The surface this binder covers lies on a GnaT-family acetyltransferase from Eubacteriales, where helices and nearby loops present aromatic side chains among arginines and other polar residues. The binder is a 75-residue minibinder. All structures and outcomes here are computed, so experiments might show something different.

Target: MDFIVREAKLSDLDNILKLWRELSVDQLGKDNYYKGSLEFNCGDRQIKESIINDNCGIFVVEYNEEIHGFVEVWINRKDFAFEHNDYAYILHYYINENGRNVRNIFSIIYHLYKIAEEWAISKGKPYIISDAFEHNERIVKFLRRVGVSKYKTRMVRKI

Starting binder: LSKPLKELMEDLEDFYREHGISEKEVDKLAKDYIKYIKKTLPDVDLKNVEKGTPDYDKLLKATADFINEYAEELN

In silico complex, binder last:
């Protein structure tokens, strides 16, 4: 399967929003704690601003003339717990079901990650950080394979 | 083989099992993968390669390349 990994364009906005909503719905199905976040419904403005923001890199994977996944990476974000600006933060990493069901999926995952990593390097960032929900087993497994270590665990209890 | 290389091979096998590839074809995939890695990276010490090193980055890239070629053969 031939695929392209490239920087997102404004013309991709609707397709990226579709993927973002799919990711959000998938999280709801796995995590009852997450329900309230989706009622906010500001994703289209946020993604549009992210595409044109110099502190944000959005990259897409495309094949069969469709976008099947994206990664969103931020630099220079304010971090409440850390005041360091020495890392790039993967905010979203998602490949839809059709994208996951191809025989070269490992290559797709690898190249989508690598374009984000190369972008972070080009911005002078020596670290890349991501938060992944534990139920997202495939991305967590991949991040471990590329050498990302667990750094911080967010824990939750319903009371 | 080093633990990181074994993990990569297992990940590949698991991905293809999930897509309905027979155990015989998975065994062939594993053999072909190791042959490809040895041929492509003759200077990498496959018993001792560790995550976060340049040799491991070469291994990751070669793995992606192998899978692209393998996927073409199956189409």
């Amino acid at each position: 399967m031939d695929f392209i990994v490239r920087e997102a364009k404004l013309s991709d906005l609707d397709n990226i929003l579709k993927l973002w909503r799919e990711l959000s719905v998938d999280q709801l199905g796995k995590d009852n704690y997450y329900k309230g976040s989706l009622e906010f419904n500001c994703g289209d403005r946020q993604i549009k601003e992210s595409i044109i923001n110099d502190n944000c890199g959005i990259f897409v994977v495309e094949y069969n003339e469709e976008i099947h996944g994206f990664v969103e990476v931020w630099i220079n974000r304010k971090d409440f717990a850390f005041e360091h600006n020495d890392y790039a933060y993967i905010l979203h990493y998602y490949i839809n079901e059709n994208g996951r069901n191809v025989r070269n999926i490992f290559s797709i995952i690898y190249h989508l990650y690598k374009i984000a990593e190369e972008w972070a390097i080009s911005k002078g960032k020596p670290y890349i950080i991501s938060d992944a929900f534990e139920h997202n087993e495939r991305i967590v497994k991949f991040l471990r394979r590329v050498g990302v270590s667990k750094y911080k665990t967010r824990m939750v209890r319903k009371i | 083989l080093s633990k990181p290389l074994k993990e990569l091979m297992e990940d590949l096998e698991d991905f293809y099992r999930e897509h309905g590839i027979s155990e015989k074809e998975v065994d062939k995939l594993a053999k072909d993968y190791i042959k490809y890695i040895k041929k492509t990276l003759p200077d990498v010490d496959l018993k001792n390669v560790e995550k976060g090193t340049p040799d491991y980055d070469k291994l990751l890239k070669a793995t992606a390349d192998f899978i692209n070629e393998y996927a073409e053969e199956l189409n």

Each mutant is compared with the parent, the best design so far.

## Mutant 1: E7D

Binder Glu7, in helix 1, has no assignable contacts because the starting design is not reliably placed on the target. True or false: E7D weakens predicted binding.

Result: False; it is predicted to bind about as well. The shorter side chain keeps its charge, placement remains uncertain, and the parent stays.

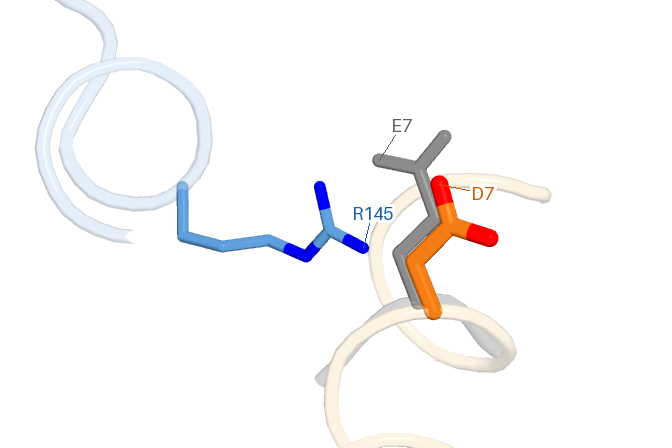
E7D is shown with target Arg145, the old side chain in gray, the new in orange and the target in blue. Dashes in these pictures mark polar contacts in a single prediction; the text counts only contacts that most of the models share.

## Mutant 2: I21D

Binder Ile21 is a hydrophobic loop residue with no established partner. Up, down or flat: predicted binding after I21D?

Result: Up. The binder now settles into position, with Asp21 forming a salt bridge to target Arg103 that probably anchors it. This mutant becomes the parent.

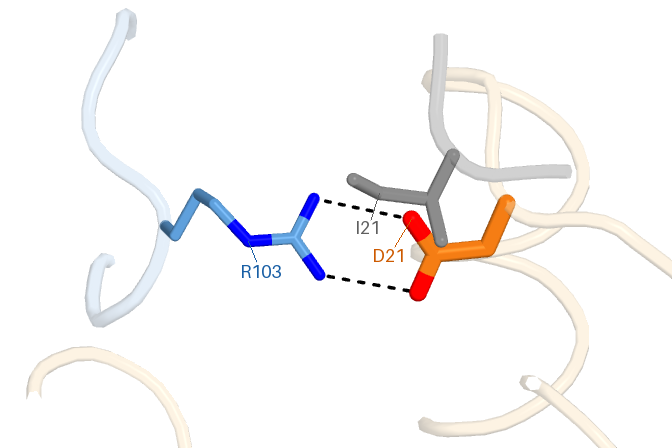
I21D is shown with target Arg103.

## Mutant 3: K61R/A64S

In binder helix 3, Lys61 rests on target Tyr110. Binder Ala64 meets target Phe106, Ser107 and Tyr110, its backbone hydrogen-bonding to Ser107. Does K61R/A64S make the modelled binder less sticky?

Result: No, it is predicted to be about equally sticky. The packing persists, and Ser64 hydrogen-bonds to target Ser107 and His111. Serine seems small enough to fit, but the parent stays.

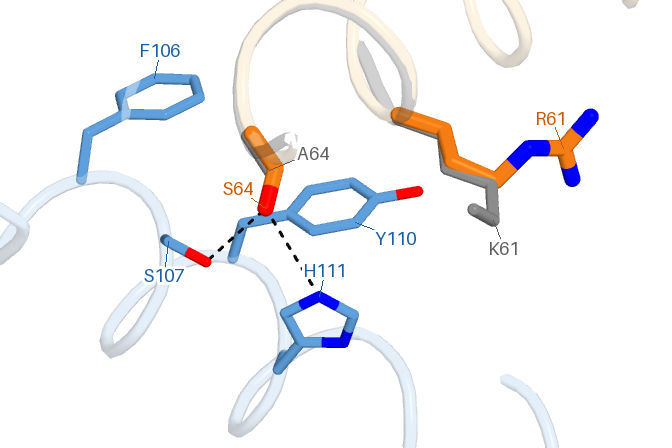
K61R/A64S is shown with target Phe106, Ser107, Tyr110 and His111.

## Mutant 4: D21T

Binder Asp21 pairs with target Arg103. Suppose D21T were present: would you expect a poorer binder?

Result: Yes, a poorer one is predicted, with no dependable placement. Threonine, like isoleucine, cannot form the salt bridge, suggesting that the negative charge matters. Asp21 stays.

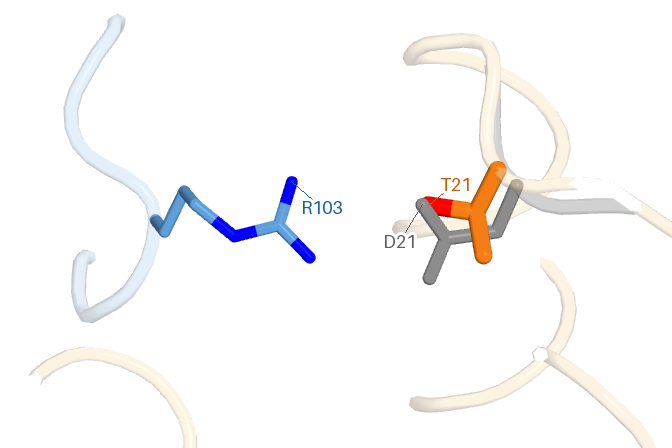
D21T is shown with target Arg103.

## Mutant 5: E72D

Binder Glu72, in helix 3, lies near target Asp2, also negative. Is E72D deleterious to predicted binding?

Result: No, it is about neutral. The like charges remain close, perhaps explaining why little changes, although binder Tyr56 loses contact with target Val146. The parent stays.

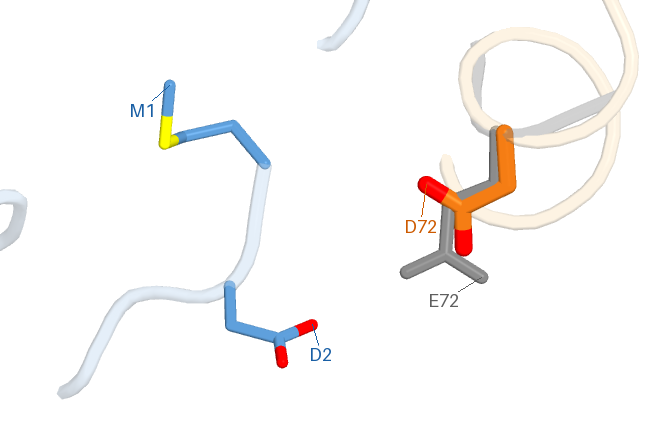
E72D is shown with target Met1 and Asp2.

## Mutant 6: K51Y

Binder Lys51, in a loop, hydrogen-bonds to the backbone of target Arg144, touches Gly147 and sits near the similarly charged Arg145. How does K51Y affect the modelled bound state?

Result: Its predicted stability is essentially unaltered. Tyr51 leans on target Arg145, and any relief from repulsion may be offset by the lost contacts. The parent stays.

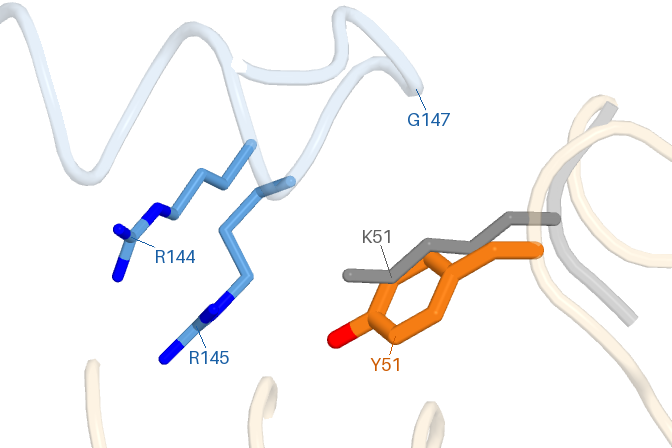
K51Y is shown with target Arg144, Arg145 and Gly147.

## Mutant 7: L60D

Binder Leu60, in helix 3, lies against target Tyr110 and Val146. True or false: with L60D, predicted binding falls below the parent's.

Result: True, far below. The binder loses its defined position, probably because a carboxylate is costly to bury against these largely nonpolar side chains. Leu60 stays.

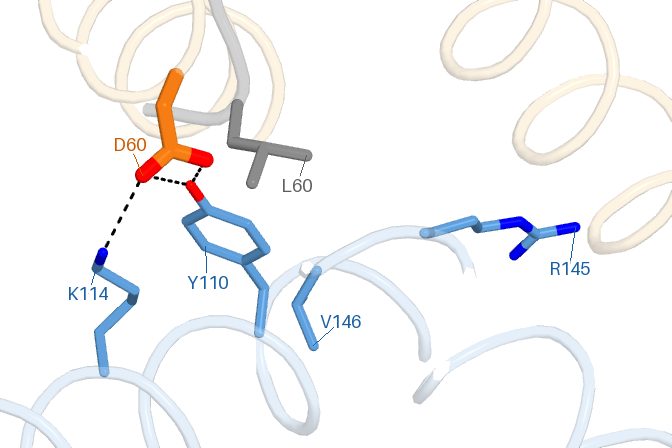
L60D is shown with target Tyr110, Lys114, Arg145 and Val146.

## Mutant 8: A71M

Binder Ala71, in helix 3, touches target Arg103 and Asn104. Is predicted binding up, down or flat after A71M?

Result: Down. Met71 keeps those neighbours, while binder Lys51 loses contact with target Gly147. Methionine may be too bulky, though the contacts give no clear explanation. Ala71 stays.

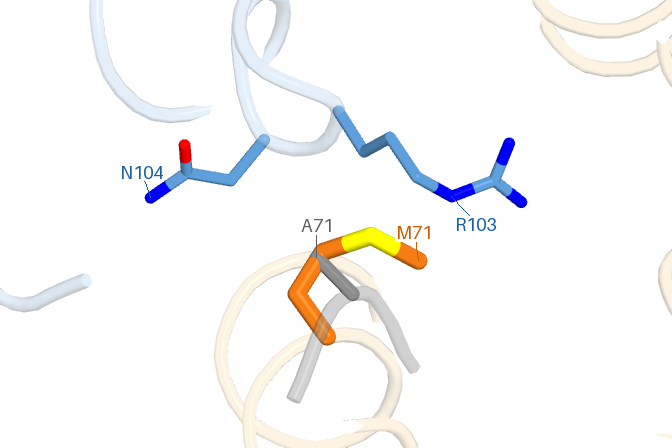
A71M is shown with target Arg103 and Asn104.

## Mutant 9: N68M/A71D

In binder helix 3, Asn68 hydrogen-bonds to target Asn104 and Ser107, and Ala71 meets target Arg103 and Asn104. Does N68M/A71D make the binder less sticky?

Result: Yes, it is predicted to be less sticky, and its placement becomes uncertain. Losing the asparagine's hydrogen bonds, crowding position 71, or both could be responsible. The parent stays.

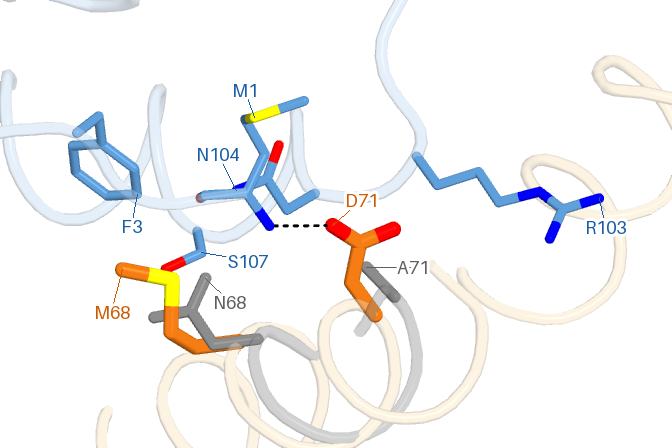
N68M/A71D is shown with target Met1, Phe3, Arg103, Asn104 and Ser107.

## Mutant 10: K61R

Binder Lys61 rests on target Tyr110. Suppose K61R were present alone: would this be a poorer binder?

Result: No, it is predicted to be about as good. Arg61 also rests on Tyr110, so either long, positive side chain seems to serve. The parent stays.

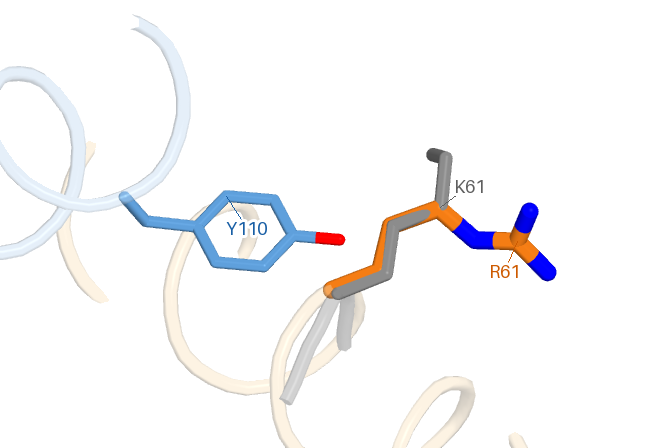
K61R is shown with target Tyr110.

## Mutant 11: K51V/L74N

Binder Lys51 contacts target Arg144 and Gly147, close to positive Arg145, while binder Leu74, also in a loop, grazes target Arg103. Is K51V/L74N deleterious to predicted binding?

Result: No, it is highly advantageous, and this mutant becomes the parent. Both new residues only brush the target. Elsewhere, binder Phe15 gains contact with target Phe106, and binder His19 with Val102 and Arg103, while binder Tyr16, Tyr56 and Lys61 give up some contacts.

Reduced repulsion may help the interface resettle, but K51Y also removes that charge without benefit. Neither substitution can be credited alone.

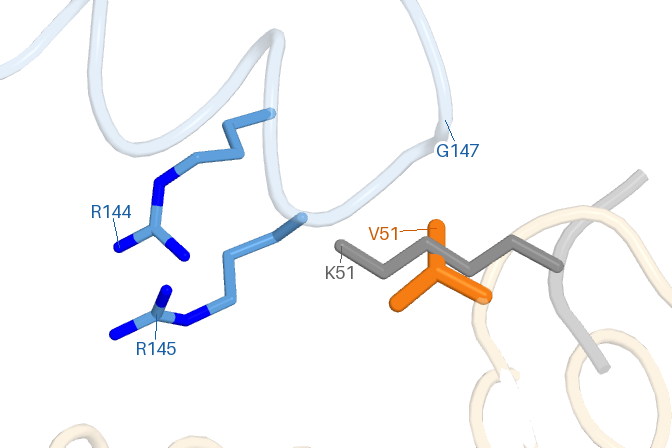
K51V is shown with target Arg144, Arg145 and Gly147.

## Mutant 12: L8Y

Binder Leu8, in helix 1, touches target Phe106. How would you characterise the impact of L8Y on the bound state?

Result: Its computed stability is about the same. Tyr8 reaches target Phe106 and Arg145. Binder Asp11, Phe15 and Tyr16 gain contacts, but Glu7 loses its salt bridge to target Arg145 and His19 leaves target Val102. These changes plausibly cancel, and the parent stays.

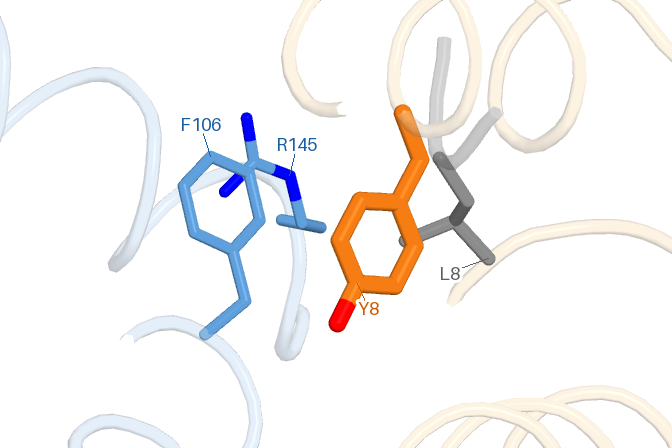
L8Y is shown with target Phe106 and Arg145.

## Mutant 13: L12Q/L60F

Binder Leu12, in helix 1, meets target Phe106, while binder Leu60 meets Tyr110 and Val146. True or false: L12Q/L60F weakens predicted binding.

Result: True. Gln12 still touches Phe106, and Phe60 spreads to target Phe106, Phe142 and Arg145, but binder Phe15 and His19 lose packing. Glutamine may suit the aromatic patch poorly, or the larger ring may displace helix 1. The parent stays.

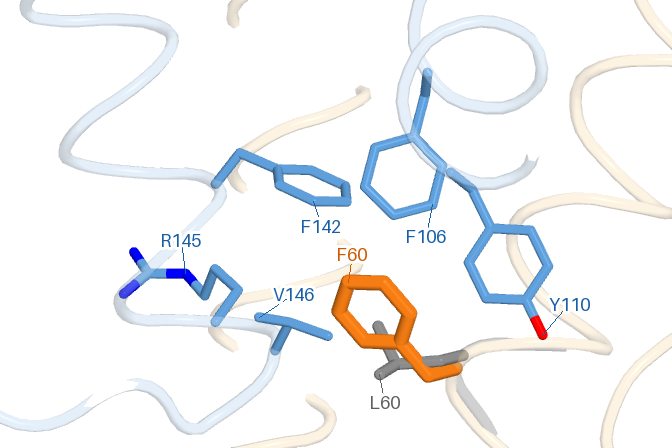
L60F is shown with target Phe106, Tyr110, Phe142, Arg145 and Val146.

## Mutant 14: Y56R/A64E

Binder Tyr56, in helix 3, lies against target Arg145 and hydrogen-bonds to its backbone. Binder Ala64 nestles against target Phe106, Ser107 and Tyr110. Up, down or flat: predicted binding after Y56R/A64E?

Result: Sharply down, with no reliable placement. Arg56 may repel target Arg145, and Glu64 may force bulk and charge into a tight space. The parent stays.

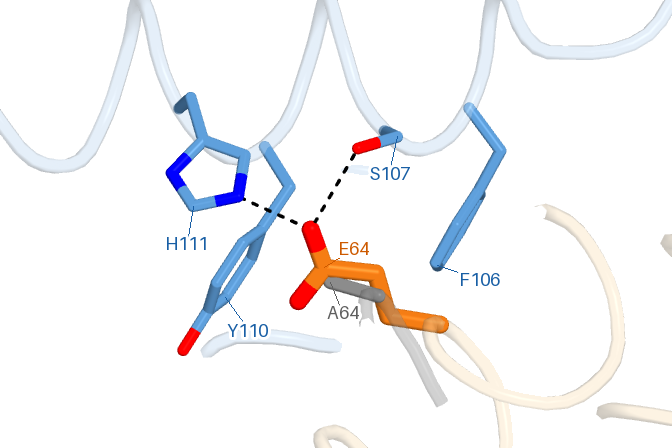
A64E is shown with target Phe106, Ser107, Tyr110 and His111.

## Mutant 15: F15I

Binder Phe15, in helix 1, contacts target Ile105 and Phe106. With F15I, does the binder become less sticky?

Result: No, it is predicted to be stickier. Ile15 sits against target Arg103 and Ile105. Binder His19 gains a hydrogen bond to target Asn101, while binder Asn75 loses its bond to Arg103. The smaller, branched side chain may seat helix 1 better. This mutant becomes the parent.

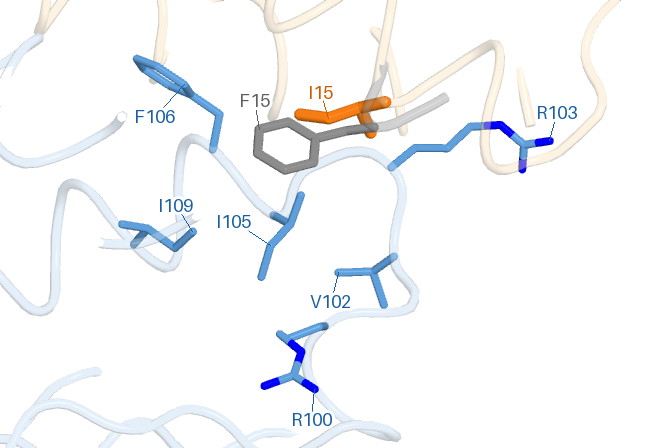
F15I is shown with target residues including Arg103, Ile105 and Phe106.

## Mutant 16: L12W/A64L

Binder Leu12 and Ala64 both touch target Phe106, with Ala64 also meeting Ser107 and Tyr110. Suppose L12W/A64L were present: would you expect a poorer binder?

Result: Yes, a far poorer one is predicted. Leu64 keeps alanine's neighbours but loses the backbone hydrogen bond. Trp12 only skims Phe106, and binder Leu8 and Thr63 lose touch with it, although Asp11 and Ile15 now reach it. Added bulk probably disturbs the fit. The parent stays.

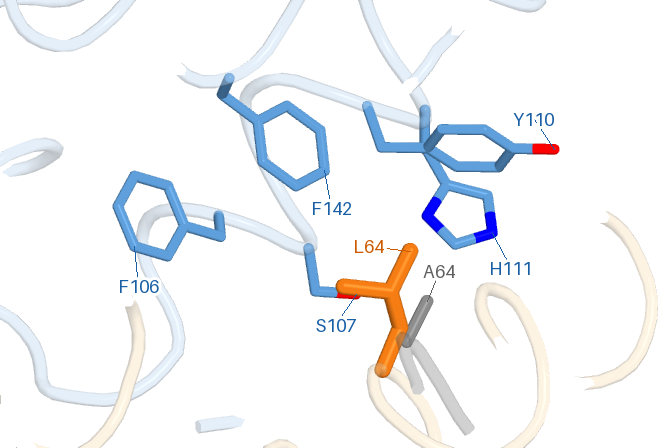
A64L is shown with target Phe106, Ser107, Tyr110, His111 and Phe142.

## Mutant 17: D21F/L60F

Binder Asp21 pairs with target Arg103, and binder Leu60 touches target Val146. Is D21F/L60F deleterious to predicted binding?

Result: Yes, severely. Phe21 finds no lasting partner, Phe60 shifts to target Phe106 and Tyr110, and binder Ile15 and Tyr16 leave Arg103. The lost salt bridge probably contributes, as with D21T, despite a new one between binder Asp14 and target Lys141. The parent stays.

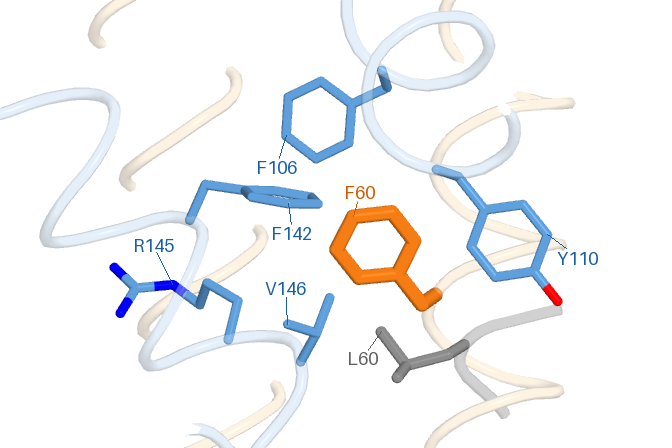
L60F is shown with target Phe106, Tyr110, Phe142, Arg145 and Val146.

## Mutant 18: A64I/A71D

Binder Ala64 meets target Phe106, Ser107 and Tyr110, while binder Ala71 meets Arg103 and Asn104. What does A64I/A71D do to the modelled bound state?

Result: It is predicted to be strongly destabilised. Ile64 keeps its neighbours but lacks the backbone hydrogen bond, while Asp71 touches target Asn104 and hydrogen-bonds to the backbone of Met1. Binder Leu12 and Thr63 lose target Phe106. Either larger residue may unseat helix 3. The parent stays.

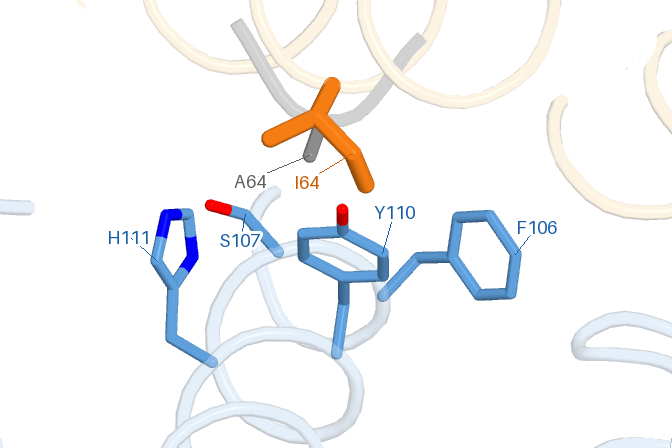
A64I is shown with target Phe106, Ser107, Tyr110 and His111.

## What this target wants

The best design carries F15I/I21D/K51V/L74N and is predicted to bind far better than the start, with a confidently modelled interface.

Final binder: LSKPLKELMEDLEDIYREHGDSEKEVDKLAKDYIKYIKKTLPDVDLKNVEVGTPDYDKLLKATADFINEYAEENN

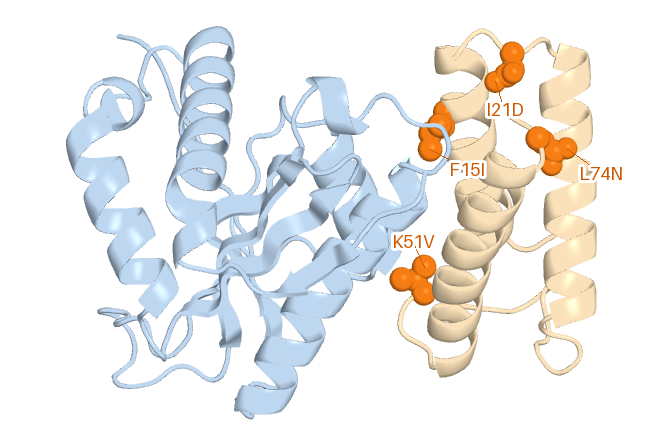
The final complex shows the target in pale blue, the binder in pale orange and side chains that differ from the start as orange spheres.

The predictions favor a negative charge at binder position 21, facing target Arg103. Other binder acids complement the target's basic residues: Glu7 pairs with Arg145, Asp11 with Lys141 and Arg145, and Glu18 with Arg138, though the value of these pairs is not isolated.

Over target Ile105, Phe106 and Val146, they favor medium-sized hydrophobic binder residues: isoleucine at 15 and leucine at 12 and 60, with leucine or tyrosine at 8. Helix 3 appears to need small residues at 64 and 71, alongside the hydrogen bonds of Tyr56 and Asn68. Val51 and Asn74 are favored as a pair.

They argue against removing the charge at 21, placing an acid at 60 or enlarging 71. Bulk at 64 and phenylalanine at 60 also look unfavorable, although that evidence, like that for positions 12, 56 and 68, comes only from paired substitutions.